# Editing a minibinder against a universal stress protein

The target is a universal stress protein from Actinomycetota.

Target sequence: MPFERILVAVDGSESSNRALAKALELASLTGAELHALAVEGPLPAYAATVGEVDEVKREKDAFFRRLASGVRARADAAGVPIAVDIRPGHAAELIVRVAAERGADLIVLGRRGHFLRDHLLGSTADRVTESADCPVMIVK

Starting binder sequence: DLIEEFKAKLKSFDLDVIGPVKTDDKDIIRFFVQVSDDILIRLPVDEQGTEEGLEEMIEIIKRLLRIFGKQEDKEKQ

Predicted structure:
């Protein structure tokens, strides 16, 4: 019955932070295992030079370390064990794949703005809800 | 039929239900349920859904309403 394995997608945005907060609350109340997936987006367009590429890579590595540390700190403060997985790739495909790999029975995502203004959601959330085999909770 | 019974049970919780929405694959019917102002849930329900699978989805909704739902919805628990 209720959730045993929850996957939450995080990217450091405010919407993903709200999604993480809901996932932590749910895991705390149900005892579910909680896994966070950090999806690494593409490099910014301004990283075209060789020197800027090295700096952007260093900043990217630091960003992921801070993101993972922040997620673990929030989970510790909530008394919830968490595993943090960082992977580069296409966000929706990766979220669905990792959920299947880990046997998640709930996926938790953040969504900026309006649930119904632009049809259902946003492009990543729309694609995850189309492909996932388990319930998907979308947090505004 | 089971899908209509499922819809009726969701409506008994006074929930906003969007769907069913079919995917391109047609094997999965999707219901979207708004649990609170800031939480929307997508439930995967196969077109050939079983009574056991639909009951599991109902229990999921009941649990989420208890935890996150509006005050009126909680009182119906």
């Amino acid at each position: 019955m209720p959730f045993e394995r929850i996957l939450v997608a995080v990217d450091g945005s405010e919407s993903s932070n709200r999604a993480l907060a809901k996932a932590l609350e749910l895991a705390s109340l149900t005892g579910a295992e909680l896994h966070a997936l950090a999806v690494e987006g593409p490099l910014p367009a301004y990283a075209a030079t060789v020197g800027e590429v090295d700096e952007v890579k260093r900043e990217k590595d630091a960003f992921f370390r801070r993101l993972a540390s922040g997620v673990r700190a929030r989970a510790d403060a909530a008394g919830v064990p968490i595993a943090v997985d960082i992977r580069p790739g296409h966000a929706a495909e990766l979220i669905v794949r990792v959920a299947a790999e880990r046997g998640a029975d709930l996926i938790v995502l953040g969504r900026r703005g309006h649930f119904l203004r632009d049809h259902l959601l946003g492009s990543t959330a729309d694609r995850v809800t189309e492909s996932a085999d388990c319930p998907v909770m979308i947090v505004k | 039929d089971l899908i209509e019974e499922f819809k009726a049970k969701l409506k008994s919780f006074d929930l906003d239900v969007i769907g069913p929405v079919k995917t391109d694959d047609k094997d999965i019917i999707r219901f979207f349920v708004q649990v609170s102002d800031d939480i929307l849930i997508r439930l995967p329900v196969d077109e050939q859904g079983t009574e056991e699978g639909l009951e599991e989805m109902i229990e999921i909704i009941k649990r989420l309403l208890r935890i996150f739902g509006k005050q009126e919805d909680k009182e119906k628990q």

All structures and binding effects described here come from computation, and none has been measured.

## Step 1: Ile39 to Leu

The starting design is our first reference. Its Ile39, on the binder's second strand, rests against the target's Lys22 and Met137.

The Leu39 variant is predicted to bind less strongly, so the reference stays. Leucine keeps the Met137 contact but misses Lys22, and the binder's Phe68 also slips off Met137. Isoleucine branches right next to the backbone, a shape that suits strands and may fit this spot better.

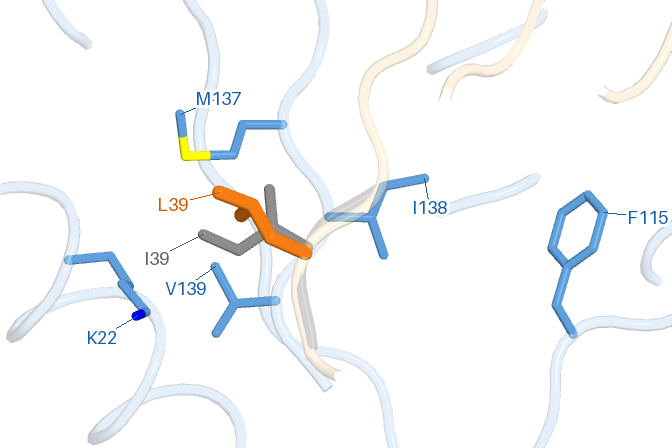
Ile39 to Leu near the target's Lys22 and Met137, with the old side chain gray, the new one orange and target residues blue. In every panel, a dashed line is a polar contact in that particular model; the text counts only contacts that most of the models share.

## Step 2: Leu64 to Phe

Leu64, on the binder's second helix, touches a hydrophobic patch made of the target's Phe3, Leu26 and Met137.

With Phe64 in place, the binder is expected to bind about as well, and we keep the reference. The ring holds Phe3 and Met137 and trades Leu26 for Leu106, while the binder's Pro44 and Ile60 give up contacts. The patch seems to accept a larger hydrophobic group without rewarding it.

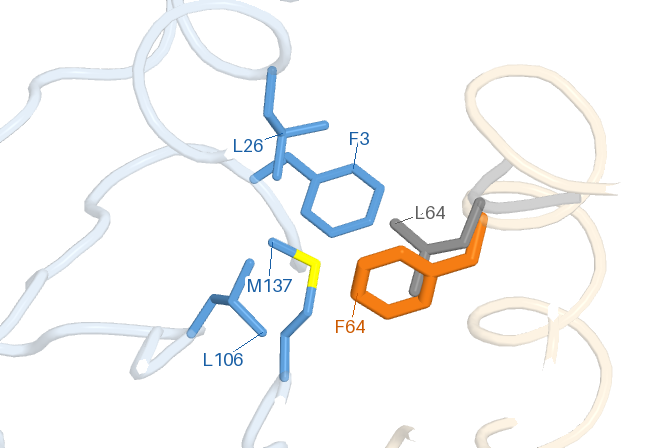
Leu64 to Phe, with the target's Phe3, Leu26, Leu106 and Met137.

## Step 3: Glu59 to Asp

Glu59 sits on the same binder helix and has no lasting contact with the target.

The sequence containing Asp59 is predicted to bind about as tightly, leaving the reference unchanged. Aspartate makes no steady contact either, so shortening this acidic side chain likely matters little to the interface.

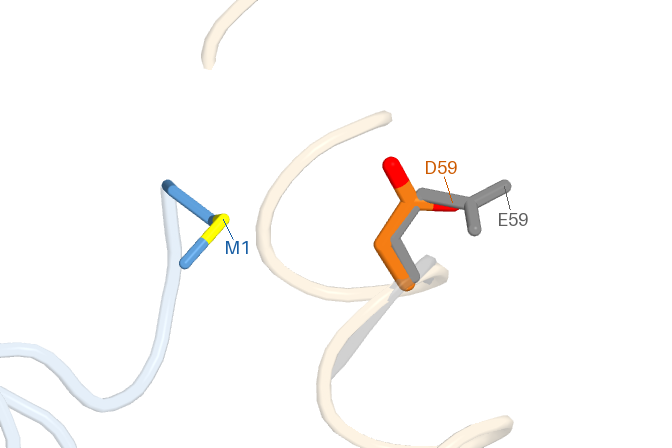
Glu59 to Asp, with the target's Met1.

## Step 4: Arg42 to Trp

Arg42, on the binder's second strand, leans on the target's Thr129 and hydrogen-bonds to the backbone of Thr129 and Ala132. Its own backbone pairs with the target's Val136.

The Trp42 variant is computed to bind about as strongly and is not kept. The backbone pairing survives, and the ring covers the target's Thr129, Ala132, Pro135 and Val136. That extra packing may just offset the loss of arginine's hydrogen bonds.

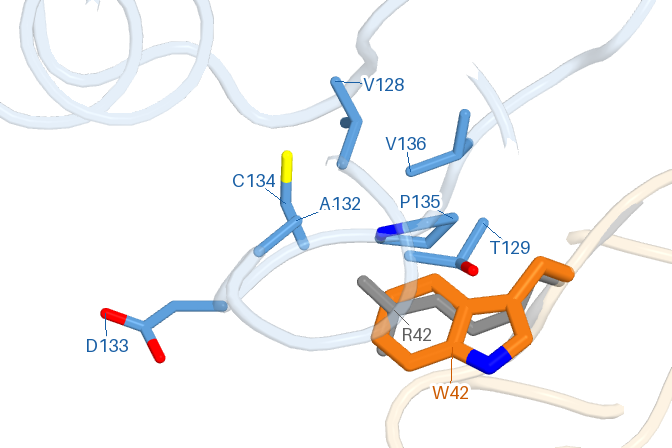
Arg42 to Trp, with target residues including Thr129, Ala132, Pro135 and Val136.

## Step 5: Leu40 to Thr

On that same binder strand, Leu40 contacts the target's Phe115 and Ile138 and pairs with Ile138 backbone to backbone.

With Thr40 in place, the binder is predicted to bind the target better, and this becomes the reference. Only the backbone pairing remains, so the contacts do not explain the gain. One possibility is that threonine, which favors strand geometry, steadies the pairing.

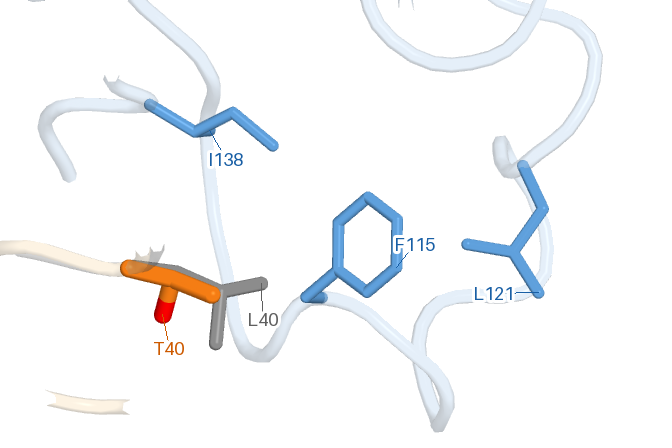
Leu40 to Thr, with the target's Phe115, Leu121 and Ile138.

## Step 6: Arg63 to Trp

Arg63, on the binder's second helix, hydrogen-bonds to the backbone of Pro2 at the target's N-terminus.

The sequence containing Trp63 is expected to bind about as tightly, so the Thr40 reference stands. Tryptophan gives up that bond and spreads over the target's Met1, Pro2, Phe3, Leu26 and Thr30. The target's Pro135 gains a contact with the binder's Ile41 but loses one with Leu43. The broader footprint apparently only balances what is lost.

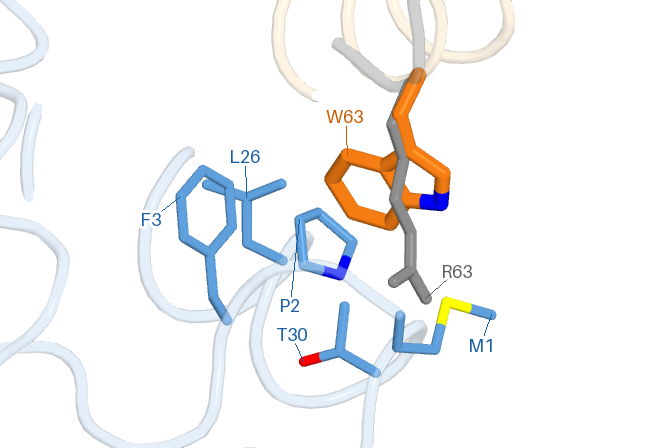
Arg63 to Trp, with the target's Met1, Pro2, Phe3, Leu26 and Thr30.

## Step 7: Arg63 to Phe

This edit replaces the same binder arginine, again removing its hydrogen bond to the target's Pro2.

The Phe63 variant is predicted to bind more strongly and becomes the reference, carrying Thr40 with it. The ring lies against the target's Met1, Pro2, Phe3 and Thr30. The binder's Ile41 picks up the target's Pro135 and Val136, this time at no cost to Leu43. Phenylalanine may be the right size to cover this largely nonpolar corner without disturbing the neighboring strand.

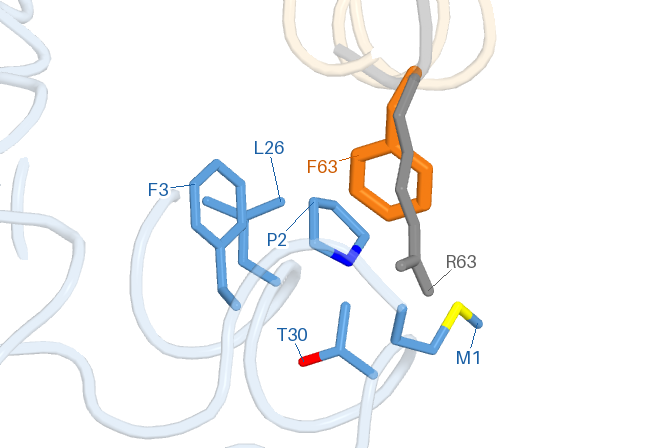
Arg63 to Phe, with the target's Met1, Pro2, Phe3, Leu26 and Thr30.

## Step 8: Phe32 to Leu

Phe32 reaches from the binder's first strand to the target's Thr129.

With Leu32 in place, the binder is expected to bind far worse, and the edit is dropped. Leucine makes no steady target contact, and the binder's Ile41 loses the target's Val136 and Met137. A new hydrogen bond from the binder's Arg30 to the Thr129 backbone does not compensate. The ring may also support the binder's own sheet, which would help explain so large an effect.

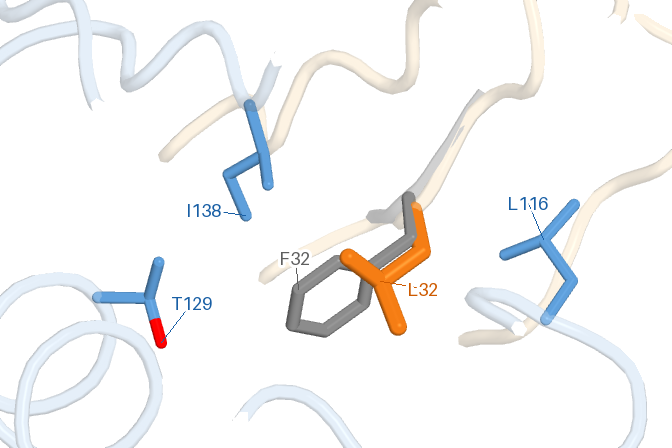
Phe32 to Leu, with the target's Leu116, Thr129 and Ile138.

## Step 9: Phe68 to Val

Phe68, on the binder's second helix, lies against Lys22, Glu25 and Leu26 of a target helix, as well as Met137.

The sequence containing Val68 is predicted to bind about as tightly, and the reference stays. Valine holds none of those contacts. The binder's Asp38 also loses its salt bridge to Lys22, and its Ile41 loses Val136 and Met137. The contacts do not explain why so much can go at so little predicted cost.

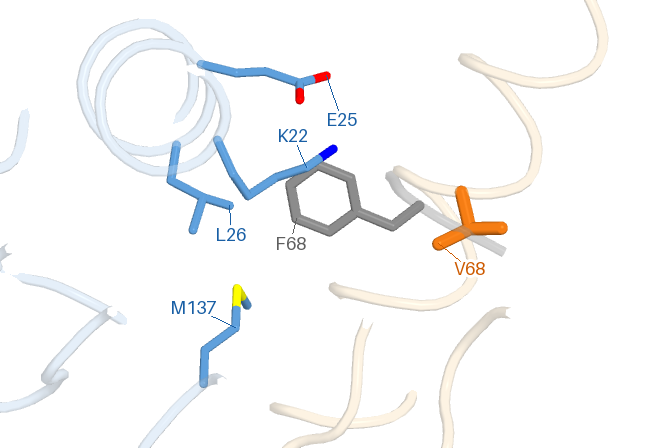
Phe68 to Val, with the target's Lys22, Glu25, Leu26 and Met137.

## Step 10: Leu64 to Lys

In the current reference, the binder's Leu64 sits against the target's Met137.

The Lys64 variant is computed to bind far less strongly and is set aside. Lysine touches the target's Phe3 instead. The binder's Phe32 gains the target's Phe115, but its Ile41 leaves Pro135 and Val136, and its Asp38 salt bridge breaks. Since phenylalanine is tolerated here, the likely problem is the cost of burying a charge in a hydrophobic patch.

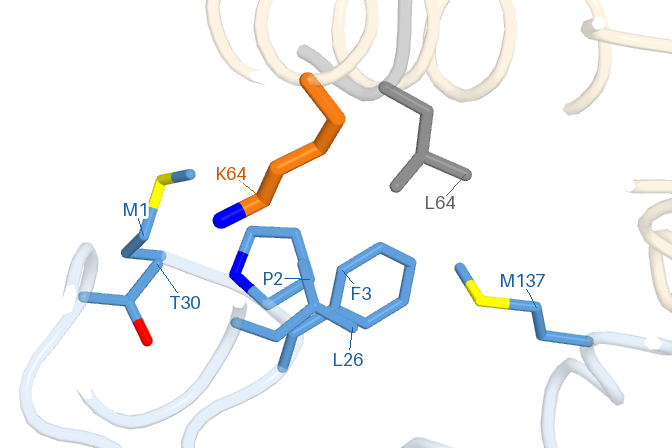
Leu64 to Lys, with target residues including Phe3, Leu26 and Met137.

## Step 11: Asp38 to Gln

Asp38, in the loop before the binder's second strand, forms a salt bridge with the target's Lys22 and pairs with the backbone of Lys140.

With Gln38 in place, the binder's predicted affinity is about the same, so we retain the reference. The neutral side chain loses the salt bridge while the backbone bond holds. The charge pair seems to add little, as is common where water competes for both partners.

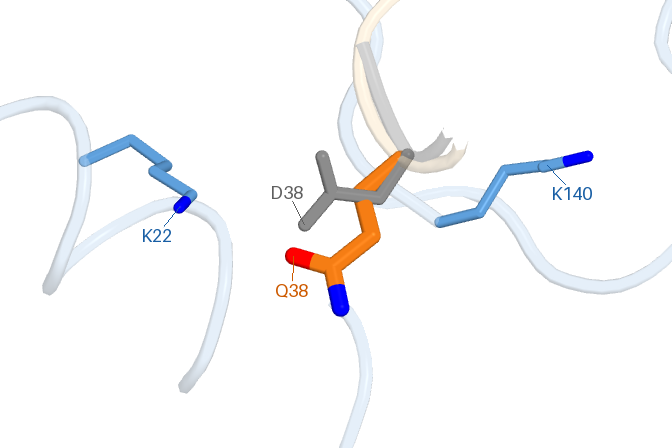
Asp38 to Gln, with the target's Lys22 and Lys140.

## Step 12: Lys26 to Asn

The binder's Lys26 sits in a loop and touches the target's Ser131.

The sequence containing Asn26 is expected to bind with roughly unchanged tightness and is not carried forward. The shorter side chain has no steady target contact, which suggests that touching Ser131 contributes little.

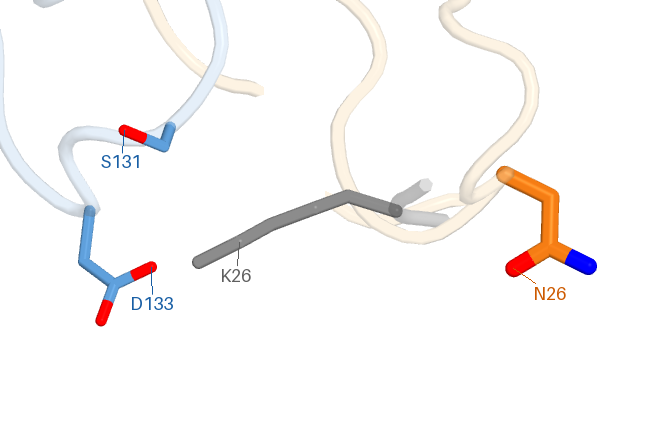
Lys26 to Asn, with the target's Ser131 and Asp133.

## Step 13: Ile39 to Val

The binder's Ile39 still rests on the target's Lys22 and Met137.

The Val39 variant is predicted to bind about as strongly, and the reference keeps isoleucine. Valine preserves both contacts, though the binder's Leu64 comes off Met137. Valine shares isoleucine's branch next to the backbone and leucine does not, so shape appears to matter more than size here.

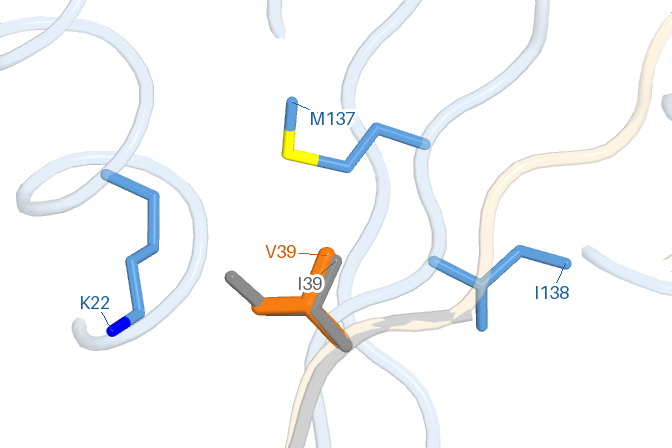
Ile39 to Val, with the target's Lys22, Met137 and Ile138.

## Step 14: Phe68 to Ile

This step returns to the binder's Phe68, which covers the target's Lys22, Glu25, Leu26 and Met137.

With Ile68 in place, the binder is expected to bind about as well, and the reference is unchanged. The losses match those with valine, while the binder's Ile18 and Gln34 now reach the target's Leu116 and its Phe32 reaches Phe115. These gains may help, but valine manages without them, so the simpler inference is that this ring is dispensable.

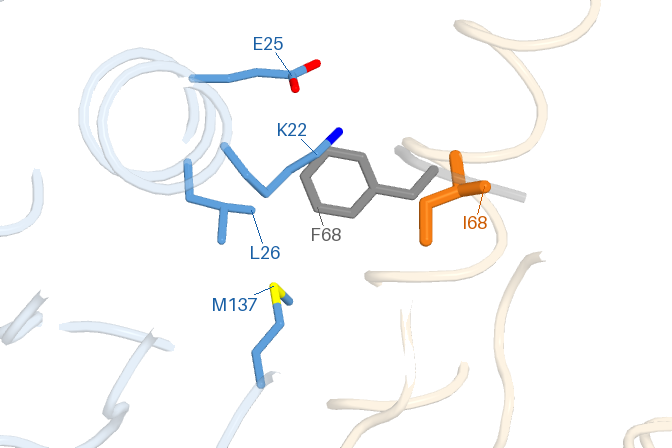
Phe68 to Ile, with the target's Lys22, Glu25, Leu26 and Met137.

## Step 15: Lys26 to Phe

Here an aromatic ring replaces the binder's loop lysine that touches the target's Ser131.

The sequence containing Phe26 is predicted to bind about as tightly and is not adopted. The ring meets both Glu130 and Ser131 on the target, a polar surface that likely offers it little. Charged, polar and aromatic side chains all fare alike here.

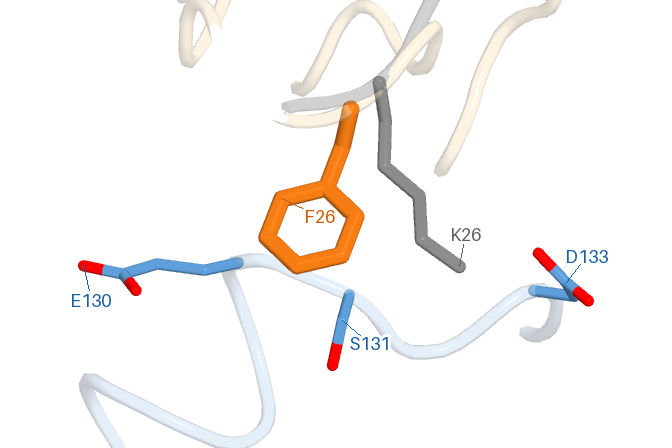
Lys26 to Phe, with the target's Glu130, Ser131 and Asp133.

## Step 16: Asp37 to Asn

Asp37, in a binder loop, makes a backbone hydrogen bond to Lys140, the target's C-terminal residue.

The Asn37 variant is computed to bind about as strongly, so the reference holds. Asparagine only grazes Lys140, suggesting that neither the charge nor this peripheral bond matters much.

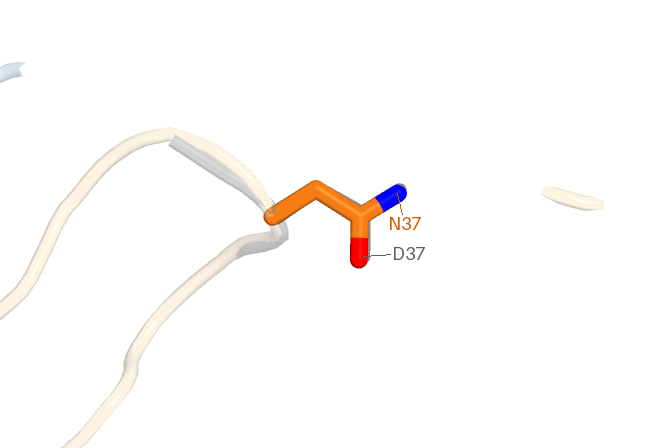
Asp37 to Asn, with no target residue near enough to be drawn.

## Step 17: Arg42 to Val

The binder's Arg42 now hydrogen-bonds to the target's backbone at Thr129, Ala132 and Cys134. It also lies against Thr129, Ala132 and Val136, and pairs with the Val136 backbone.

With Val42 in place, the binder is predicted to bind the target better, making this the new reference. Valine keeps the Thr129 contact and the backbone pairing, although the binder's Ile41 loses Val136. The binder's Arg30 now touches Thr129 and hydrogen-bonds to the backbone of Thr129 and Glu130. A small, strand-favoring residue may steady the pairing and leave room for Arg30, which bulky tryptophan would not.

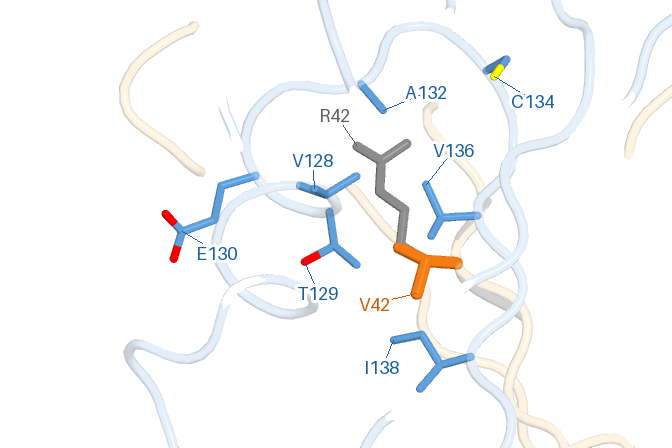
Arg42 to Val, with target residues including Thr129, Glu130, Ala132 and Val136.

## Step 18: Asp38 to Glu

The binder's Asp38 still has its salt bridge to the target's Lys22 and its backbone bond to Lys140.

The sequence containing Glu38 is expected to bind with much the same tightness, and the reference stays. Both interactions survive the longer side chain. Together with the glutamine result, this suggests that neither length nor charge is critical here.

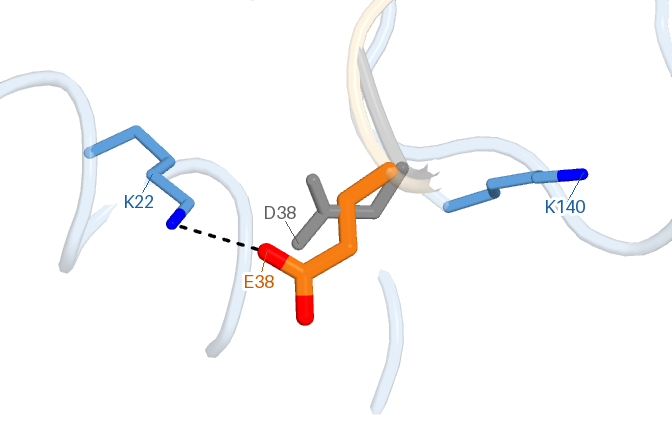
Asp38 to Glu, with the target's Lys22 and Lys140.

## The final design

The best design combines Leu40 to Thr, Arg63 to Phe and Arg42 to Val. It is predicted to bind far better than the start, and its interface is modelled with confidence.

Final binder sequence: DLIEEFKAKLKSFDLDVIGPVKTDDKDIIRFFVQVSDDITIVLPVDEQGTEEGLEEMIEIIKFLLRIFGKQEDKEKQ

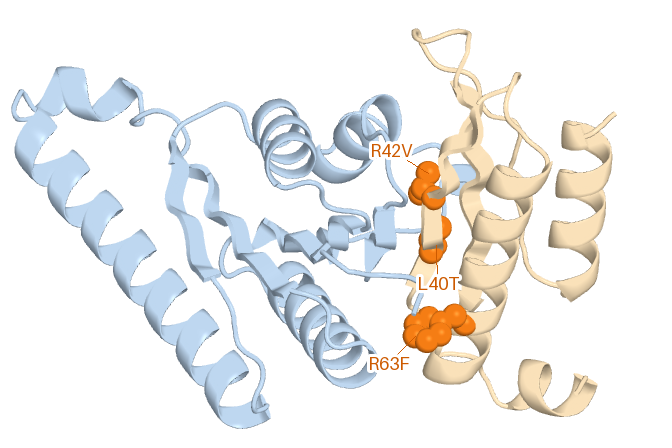
The whole final complex, with the target pale blue, the binder pale orange and the side chains that differ from the start shown as orange spheres.

## What this target wants from a binder

The predictions favor a binder strand that pairs with the target's C-terminal stretch, with binder positions 38, 40 and 42 bonded to the backbone of Lys140, Ile138 and Val136. Along that strand they favor side chains that branch next to the backbone: isoleucine or valine at 39, threonine at 40 and valine at 42. The binder's Ile41, Leu43 and Pro44, all left unedited, gather around the target's Pro135, and its Arg30 bonds to the target's backbone around Thr129.

On the binder's helix, the predictions favor phenylalanine at 63, over the target's Pro2, Phe3 and Thr30, and a hydrophobic residue at 64, against Met137. They also favor keeping the binder's Phe32, even though it has no steady target contact in the final model.

The edits they disfavor most are lysine at binder position 64 and leucine at 32, followed by leucine at 39. Tryptophan at 42 or 63 adds contacts without a predicted gain, and binder positions 26, 37, 38, 59 and 68 tolerate the substitutions tried. Overall, the predictions favor a well-paired strand and hydrophobic groups of the right size over sheer contact area.